# Designing an antibody against a DUF5678 domain-containing protein

The target, a DUF5678 domain-containing protein from Acidobacteriota: MASADVDRIIEEARRLPPDDKRRLREALDREEQAKVQPSDRAVDLSRELRWIEEHRSEYAGQWVAVRGDRLLSNGPNGKEVYEAARAAGDESPFVTRIEPTDDLPFGGW

The starting antibody Fv, with heavy chain (HC) and light chain (LC) each numbered sequentially: VH: QVQLKESGPGILQPSQTLSLTCSFSGFSLNSKGSYLSWIRQPSGKGLEWLAHIDDKDNKYYNPSLKSRLKISKDTSNNQVFLKITSVDTADTATYYCVQTRRGYWGQGTSVTVSS VL: DIVLTQSPGSLAVSLGQRATISCRASESEGGWSVVLMHWYQQKPGQPPKLLIYRSINLASGIPDRFSGSGSRTDFTLTINPVEADDVATYYCQQYHDDRVTFGAGTKLEIK

Folding the sequences together gives this model.
Amino acid sequence: MASADVDRIIEEARRLPPDDKRRLREALDREEQAKVQPSDRAVDLSRELRWIEEHRSEYAGQWVAVRGDRLLSNGPNGKEVYEAARAAGDESPFVTRIEPTDDLPFGGW
Amino acid sequence: QVQLKESGPGILQPSQTLSLTCSFSGFSLNSKGSYLSWIRQPSGKGLEWLAHIDDKDNKYYNPSLKSRLKISKDTSNNQVFLKITSVDTADTATYYCVQTRRGYWGQGTSVTVSS
Amino acid sequence: DIVLTQSPGSLAVSLGQRATISCRASESEGGWSVVLMHWYQQKPGQPPKLLIYRSINLASGIPDRFSGSGSRTDFTLTINPVEADDVATYYCQQYHDDRVTFGAGTKLEIK
């Protein structure tokens, strides 16, 4: 449903004159740039990140939700892990997936 | 010891197909989780990821360029290939082959698309 | 795609002082998972070299005057103290949903 709506929008955009296509592109770029400048209330996650590095082998291949040095939830489904941490009272849990142990990407991917 | 070396045409004309080869040693693409990637960098500009291919022959492409890119590998000869169709001057860049797991980069090969 | 915005575009720092380079990530779809940030150093005529991976880990052979930290969307590379050998361009990079993006780079100079 949503992708069919996007396909219709794309077809309409293709019919725009070149100047209007440029304007559309610039407007979308401005909207995306606004999203990149989010709330300044970001919390430092160094403790959580360190906990994850220290426990990689134990939770390899799982999603984890962590606050400070405490594990809030873990499991194979990231959304369920997130929602369990929310139910336990964490408004903005740090949730990430720990790669399987023998699948260790260096270089960022 | 891991080594990667890119090779390509150096110079080509607009509308041609750019063919790049990465020849490597010191690791195998058959190893679980092995990934090899292509990154490019126009002179004086930033880095742009193009594609990567994993040990199971899954292929991943930069969405903005996907219609023009084809990545493939020849595991028995330790080579990975990238083709970019319909080149123009915006494709002028240094092209790097990257072993993702270890963060090893080749020295790059310069490609100029000239009119 | 996750857009990475680096700041500043260039930075001049005296020898022996602290340099701080920022990278801000756009939020992921759904907003519940957090990306991990990686940092590269690139000197002219050379390929990039990995400095920091998964936001806080120092890559092999990199001196501990380089460090990384991060939040949900804001990530920092710190160089302290800055040495002459640190003149380079620095890039942040992330991997999410099988796609890779880079920041636009920050040029570090000695003033």
């Amino acid at each position: 449903m949503a992708s069919a709506d996007v396909d219709r929008i794309i077809e309409e955009a293709r019919r725009l004159p070149p100047d209007d296509k440029r304007r559309l592109r610039e407007a979308l770029d401005r909207e995306e740039q606004a999203k990149v400048q989010p709330s300044d209330r970001a919390v430092d996650l160094s403790r959580e990140l360190r906990w994850i590095e220290e426990h990689r082998s134990e939770y390899a291949g799982q999603w984890v939700a962590v606050r400070g040095d405490r594990l809030l939830s873990n499991g194979p489904n990231g959304k369920e892990v997130y929602e369990a941490a929310r139910a336990a009272g964490d408004e903005s849990p740090f949730v990430t997936r720990i790669e399987p142990t023998d699948d260790l990407p260096f270089g960022g991917w | 010891q891991v080594q990667l070396k890119e090779s390509g045409p150096g110079i080509l004309q607009p509308s041609q197909t750019l063919s790049l080869t990465c020849s490597f040693s010191g690791f195998s693409l058959n190893s679980k989780g092995s990934y090899l990637s292509w990154i490019r960098q126009p002179s004086g500009k930033g880095l742009e990821w193009l594609a990567h291919i994993d040990d199971k022959d899954n292929k991943y492409y930069n969405p903005s360029l996907k219609s023009r890119l084809k990545i493939s590998k020849d595991t028995s000869n330790n080579q990975v290939f990238l083709k970019i169709t319909s080149v123009d001057t915006a494709d002028t860049a240094t092209y790097y082959c990257v072993q993702t797991r270890r963060g090893y980069w080749g020295q790059g090969t310069s490609v100029t698309v000239s009119s | 795609d996750i857009v990475l915005t680096q700041s500043p575009g260039s930075l001049a720092v005296s020898l022996g002082q602290r340099a701080t380079i920022s990278c801000r990530a756009s939020e992921s779809e759904g907003g519940w998972s957090v990306v991990l940030m990686h940092w590269y150093q690139q000197k002219p005529g050379q390929p990039p070299k990995l400095l920091i991976y998964r936001s806080i880990n120092l890559a092999s052979g990199i001196p501990d005057r380089f460090s990384g930290s991060g939040s949900r969307t804001d990530f920092t590379l710190t160089i302290n103290p800055v040495e002459a050998d640190d003149v380079a361009t620095y890039y942040c990079q992330q991997y999410h949903d099988d796609r890779v993006t880079f920041g636009a780079g920050t040029k570090l100079e000695i003033k």

All structures and binding outcomes here are computed predictions, with no experimental measurements behind them.

## HC K32N and HC S37V

Problem: Please excuse the basic question, but what do HC K32N and HC S37V do to predicted affinity?

Solution: They leave it about the same. In CDR-H1, HC K32 has no steady contact, and asparagine only grazes target T101. HC S37 hydrogen-bonds to and packs against target W109, while valine, lacking a hydroxyl, rests on target F106. One aromatic contact may substitute for another. The starting antibody remains the working design.

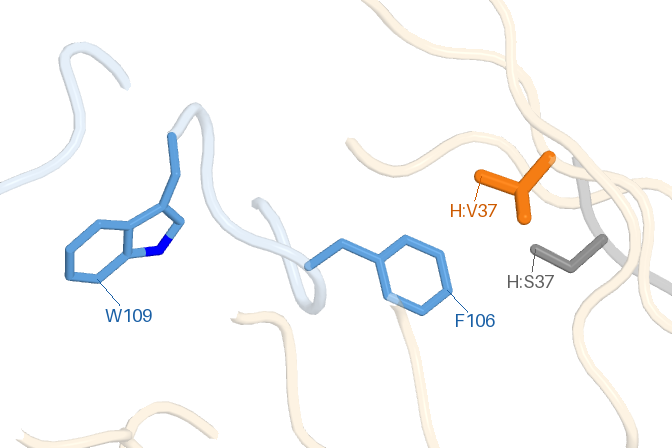
HC S37V near target F106 and W109, with the old side chain gray, the new one orange and target residues blue. The close-ups each come from a single predicted structure, whose polar contacts are dashed; some don't hold up in repeat predictions, and the text doesn't count them.

## HC T100N, HC R101S and LC S33R

Problem: Consider HC T100N, HC R101S and LC S33R. Do they raise, lower or preserve predicted binding?

Solution: They roughly preserve it. In CDR-H3, HC N100 still touches target W109 but loses threonine's hydrogen bond, and HC S101 meets target L104 as arginine does. In CDR-L1, LC R33 packs against target W63, which serine only brushes. Gains and losses appear to cancel, and the variant is set aside.

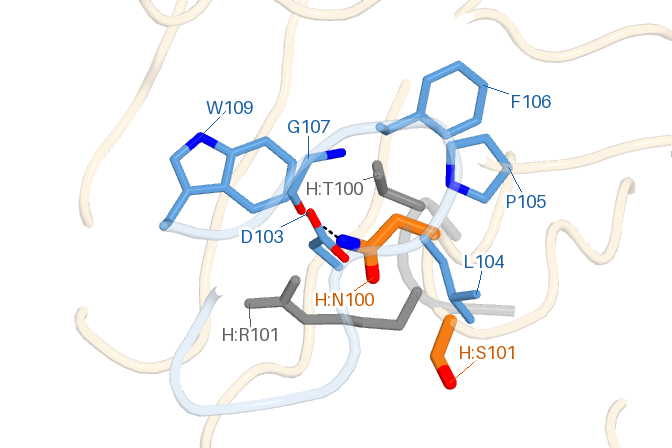
HC R101S and HC T100N beside target L104, F106 and W109.

## HC R101I, LC S33G and LC R54G

Problem: Will the target be bound less tightly after HC R101I, LC S33G and LC R54G?

Solution: Yes, much less tightly by prediction, and the model cannot place the variant reliably. In the working design, HC R101 touches target L104, LC S33 skims target W63 and V95, and LC R54 in CDR-L2 forms a salt bridge with target E53. Glycine cannot make that bridge and may loosen both LC loops, but no single change can be blamed. None is kept.

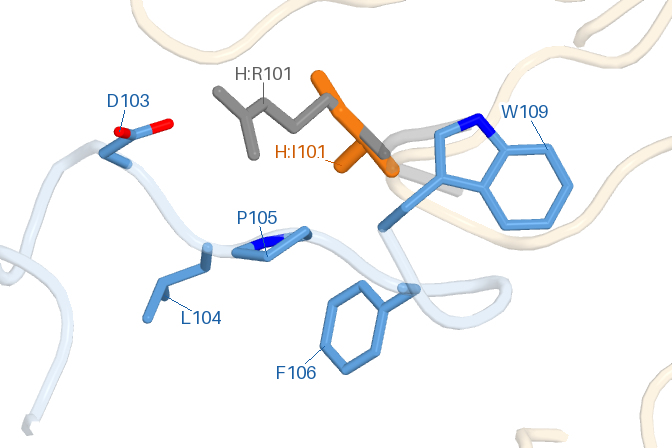
HC R101I laid onto the earlier design's pose, near target L104, F106 and W109.

## LC R54H, LC N57V and LC Y95N

Problem: Should I expect LC R54H, LC N57V and LC Y95N to boost binding?

Solution: Yes, a boost is predicted. LC R54 pairs with target E53 but also lies near the like charge of target R56. Histidine, usually neutral, hydrogen-bonds to both and plausibly eases the repulsion. LC V57 gives up asparagine's hydrogen bond to target E53 yet stays packed against it. In CDR-L3, LC N95 touches target W109 as tyrosine does. The changes share the credit, and all three enter the working design.

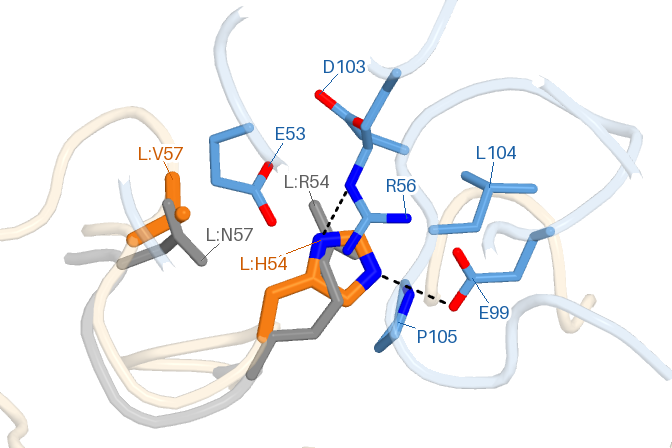
LC R54H and LC N57V beside target E53 and R56.

## LC S33L and LC I56W

Problem: Do LC S33L and LC I56W hurt binding?

Solution: Yes, predicted binding falls sharply, and no dependable pose emerges. In the working design, LC S33 rests on target W63, and LC I56 fits against the helix carrying target L49 and R50. Tryptophan may be too bulky there, although the leucine could also be responsible. Both changes are dropped.

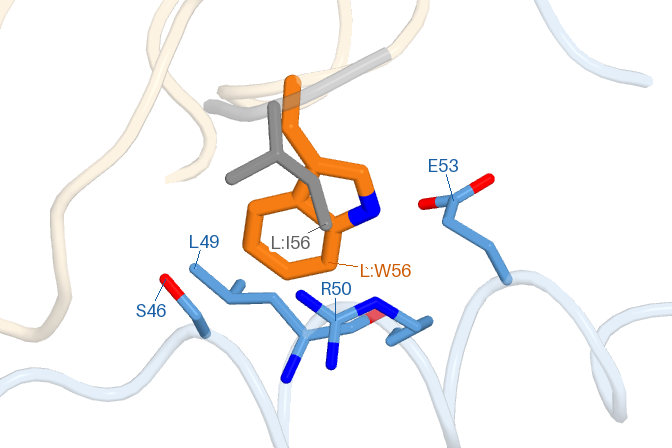
LC I56W laid onto the earlier design's pose, near target S46, L49, R50 and E53.

## HC Y35R, HC R101S and LC V57N

Problem: What do HC Y35R, HC R101S and LC V57N do to predicted affinity?

Solution: They leave it roughly where it is. HC Y35 has no steady partner, whereas arginine reaches target F106. HC R101 hydrogen-bonds to target T101; serine instead touches target D103 and makes a backbone bond with target L104. LC N57 packs against target E53 like valine, but LC H54 lets go of that glutamate. The new contacts may merely offset the lost ones, and the working design stands.

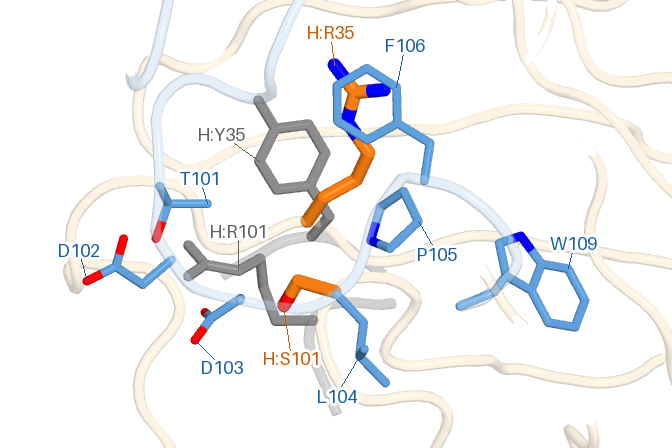
HC R101S and HC Y35R near target T101, D103, L104 and F106.

## HC R101S

Problem: Consider HC R101S alone. Does it raise, lower or preserve predicted binding?

Solution: It essentially preserves it. Arginine's hydrogen bond and packing with target T101 disappear, and serine only skims target L104 and F106 to G108. LC L50 gains contact with target F106. The arginine side chain seems dispensable in this setting, but serine offers no advantage and is not adopted.

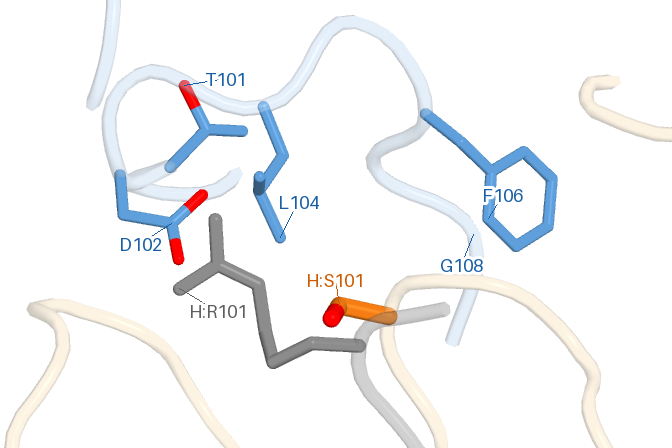
HC R101S near target T101, L104, F106 and G108.

## LC L36T, LC H38F and LC S55Y

Problem: Will the target be bound less tightly after LC L36T, LC H38F and LC S55Y?

Solution: Yes, the prediction is far weaker, with no trustworthy pose. In the working design, LC L36 lightly touches target L49, R56, F94 and T96, LC H38 has no steady contact, and LC S55 sits against target L49. A tyrosine ring may not fit where serine does, though either other change could disturb CDR-L1. The variant is discarded.

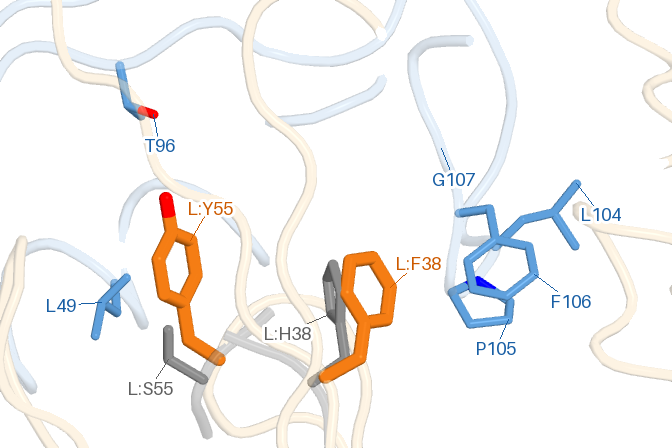
LC S55Y and LC H38F laid onto the earlier design's pose, near target L49, T96 and F106.

## LC S33R, LC S55N and LC N95P

Problem: Should I expect LC S33R, LC S55N and LC N95P to boost binding?

Solution: No, a steep decline is predicted. LC R33 and LC P95 retain their predecessors' contacts with target W63 and W109, but LC N55 has a weaker touch on target L49 than serine. Elsewhere, LC E27 loses its salt bridge to target R41, and framework residues LC G70 and LC S71 lose hydrogen bonds to the backbone of target L45 and R41. LC S33R is tolerated in an earlier variant, so suspicion leans toward the asparagine or the rigid proline. None carries forward.

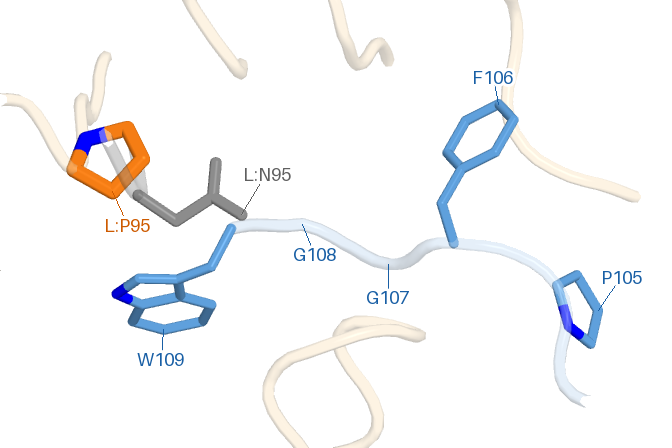
LC N95P beside target F106, G108 and W109.

## HC R102K and LC I56L

Problem: Do HC R102K and LC I56L hurt binding?

Solution: No, predicted binding is essentially unchanged. HC R102 has no steady contact, and lysine just brushes target L104 and P105. Leucine at LC 56 keeps isoleucine's contact with target L49 while exchanging target R50 for S46. Both changes conserve chemistry and approximate size, which probably explains the tolerance. The working design stays.

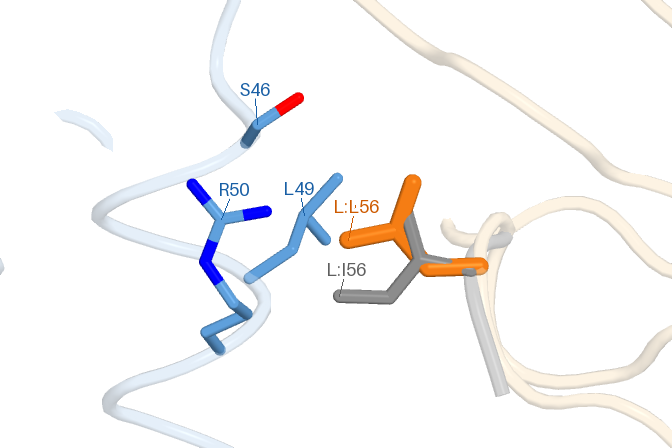
LC I56L against target S46, L49 and R50.

## LC S55L, LC I56E and LC Q93V

Problem: What do LC S55L, LC I56E and LC Q93V do to predicted affinity?

Solution: They reduce it, and the pose shifts. LC 55 and LC 56 both still touch target L49, but the glutamate loses isoleucine's contact with target R50 and puts a charge beside a hydrophobic side chain, which is probably costly. LC V93 meets target W109, where glutamine meets F106. Extra HC packing on target W109 comes with loss of the salt bridge between LC E27 and target R41. The variant is dropped.

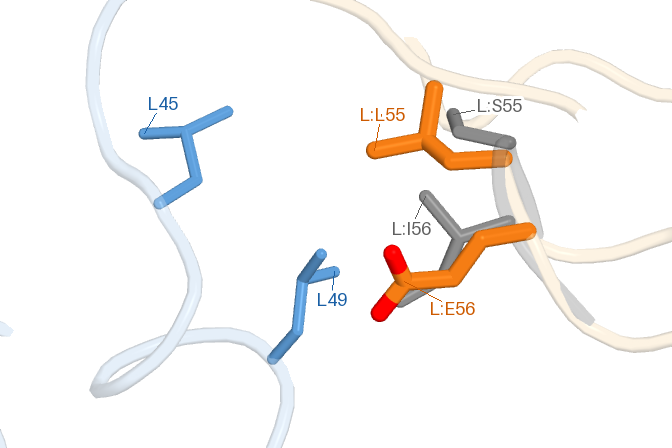
LC I56E and LC S55L near target L45 and L49, with the old binder laid onto the new pose.

## LC W32L

Problem: Consider LC W32L. Does it raise, lower or preserve predicted binding?

Solution: It lowers it. This CDR-L1 tryptophan spreads across target W63, G78, K79, Y82 and V95. Leucine keeps target W63 and G78 and picks up V36, but loses the rest as the pose shifts. Hydrophobicity alone seems insufficient for a patch that suits a broad, flat ring. Tryptophan stays.

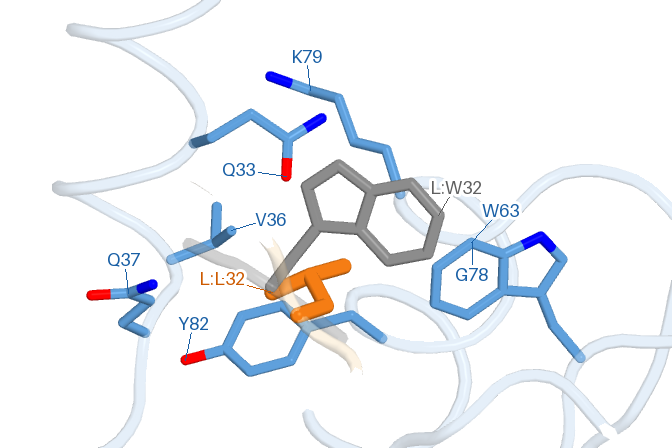
LC W32L among target V36, W63, G78, K79 and Y82.

## HC Y35R

Problem: Will the target be bound less tightly after HC Y35R alone?

Solution: No, more tightly, by prediction. Where tyrosine makes no steady contact, arginine hydrogen-bonds to the backbone of target W109, the last residue of the chain. A long, positive hydrogen-bond donor plausibly suits that end. HC R101 and LC Q93 also gain hydrogen bonds to target W109, and HC R102 to the backbone of target P105. The companion changes in the earlier HC Y35R variant may mask this benefit. HC Y35R joins the working design.

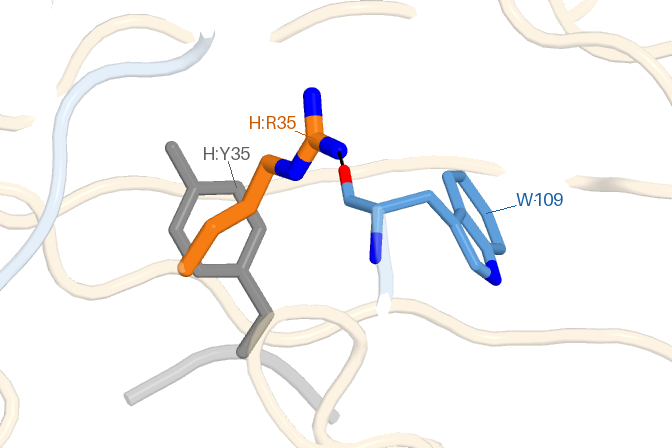
HC Y35R beside target W109.

## LC V57R

Problem: Should I expect LC V57R to boost binding?

Solution: No, expect a large drop in predicted binding. Arginine keeps valine's packing on target E53 and adds a salt bridge. However, HC T100 and HC R101 lose their backbone hydrogen bonds with target G107 to W109. The local contacts do not explain that disruption, but the new charge pair apparently cannot repay it. Valine stays.

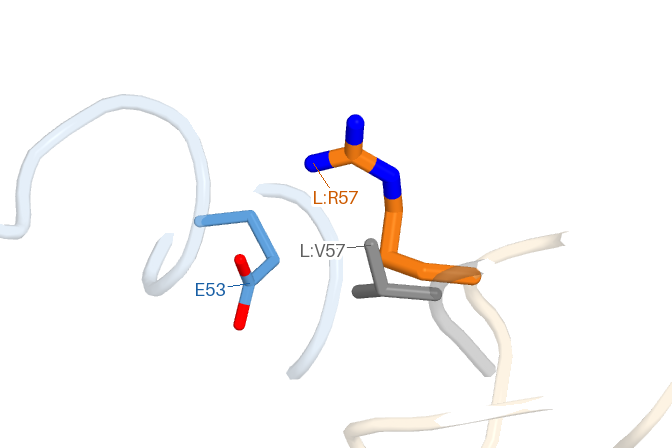
LC V57R beside target E53.

## HC K32R and LC V34I

Problem: Do HC K32R and LC V34I hurt binding?

Solution: No, they are predicted to help. HC R32 keeps lysine's backbone bond with target D102 and adds a salt bridge to it. LC I34 retains valine's packing on target F94 and backbone bond with target V95, loses a hydrogen bond to target T96, and extends its packing to target L45 and T96. LC Y53 takes over hydrogen bonding to target E53 from LC H54. Better charge pairing and fuller packing may both contribute, and both changes are kept.

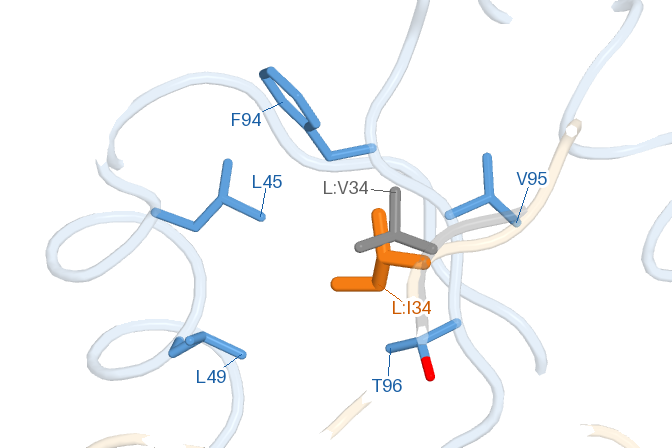
LC V34I among target L45, F94, V95 and T96.

## The resulting design

The best design overall carries HC K32R, HC Y35R, LC V34I, LC R54H, LC N57V and LC Y95N. It is predicted to bind far better than the start, with a confidently modelled interface.

Its sequence: VH: QVQLKESGPGILQPSQTLSLTCSFSGFSLNSRGSRLSWIRQPSGKGLEWLAHIDDKDNKYYNPSLKSRLKISKDTSNNQVFLKITSVDTADTATYYCVQTRRGYWGQGTSVTVSS VL: DIVLTQSPGSLAVSLGQRATISCRASESEGGWSIVLMHWYQQKPGQPPKLLIYHSIVLASGIPDRFSGSGSRTDFTLTINPVEADDVATYYCQQNHDDRVTFGAGTKLEIK

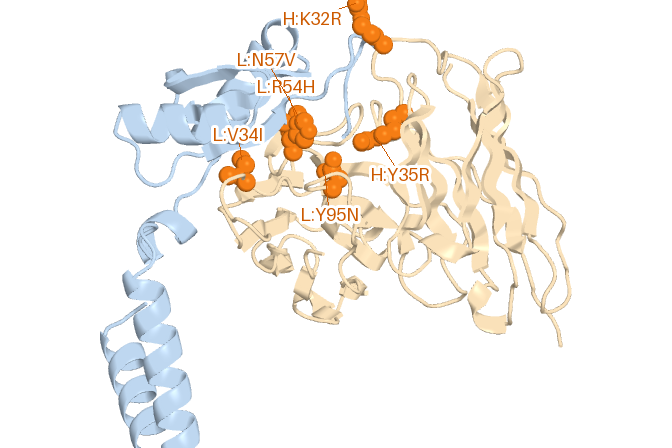
The whole final complex, with the target pale blue, the binder pale orange and side chains that differ from the start as orange spheres.

## What this target wants

The predictions favor a firm hold on the target's tail, from D102 to W109. Arginines at HC 32 and HC 35 address target D102 and the backbone of W109. The backbone of HC T100 and HC R101 pairs with target G107 to W109, while HC H52 and LC H38, Y40, Q93, N95 and V100 surround that tryptophan.

On the target's folded body, they favor a broad aromatic at LC 32 against target W63 and Y82, isoleucine at LC 34 against target L45 and F94, and isoleucine or leucine at LC 56 against target L49. Near target E53 and R56, histidine at LC 54 and compact valine at LC 57 do well, though they improve the design only as part of a group. Serine at LC 55 is the safest choice, since every variant replacing it fares worse, always alongside other changes. The hold of LC E27 and framework LC G70 to R72 on target R41 to L45 also appears worth protecting.

The predictions disfavor leucine at LC 32 and arginine at LC 57 and, less certainly, bulk or negative charge at LC 56 and glycines in these LC loops. A new contact appears useful only when the rest of the interface survives it.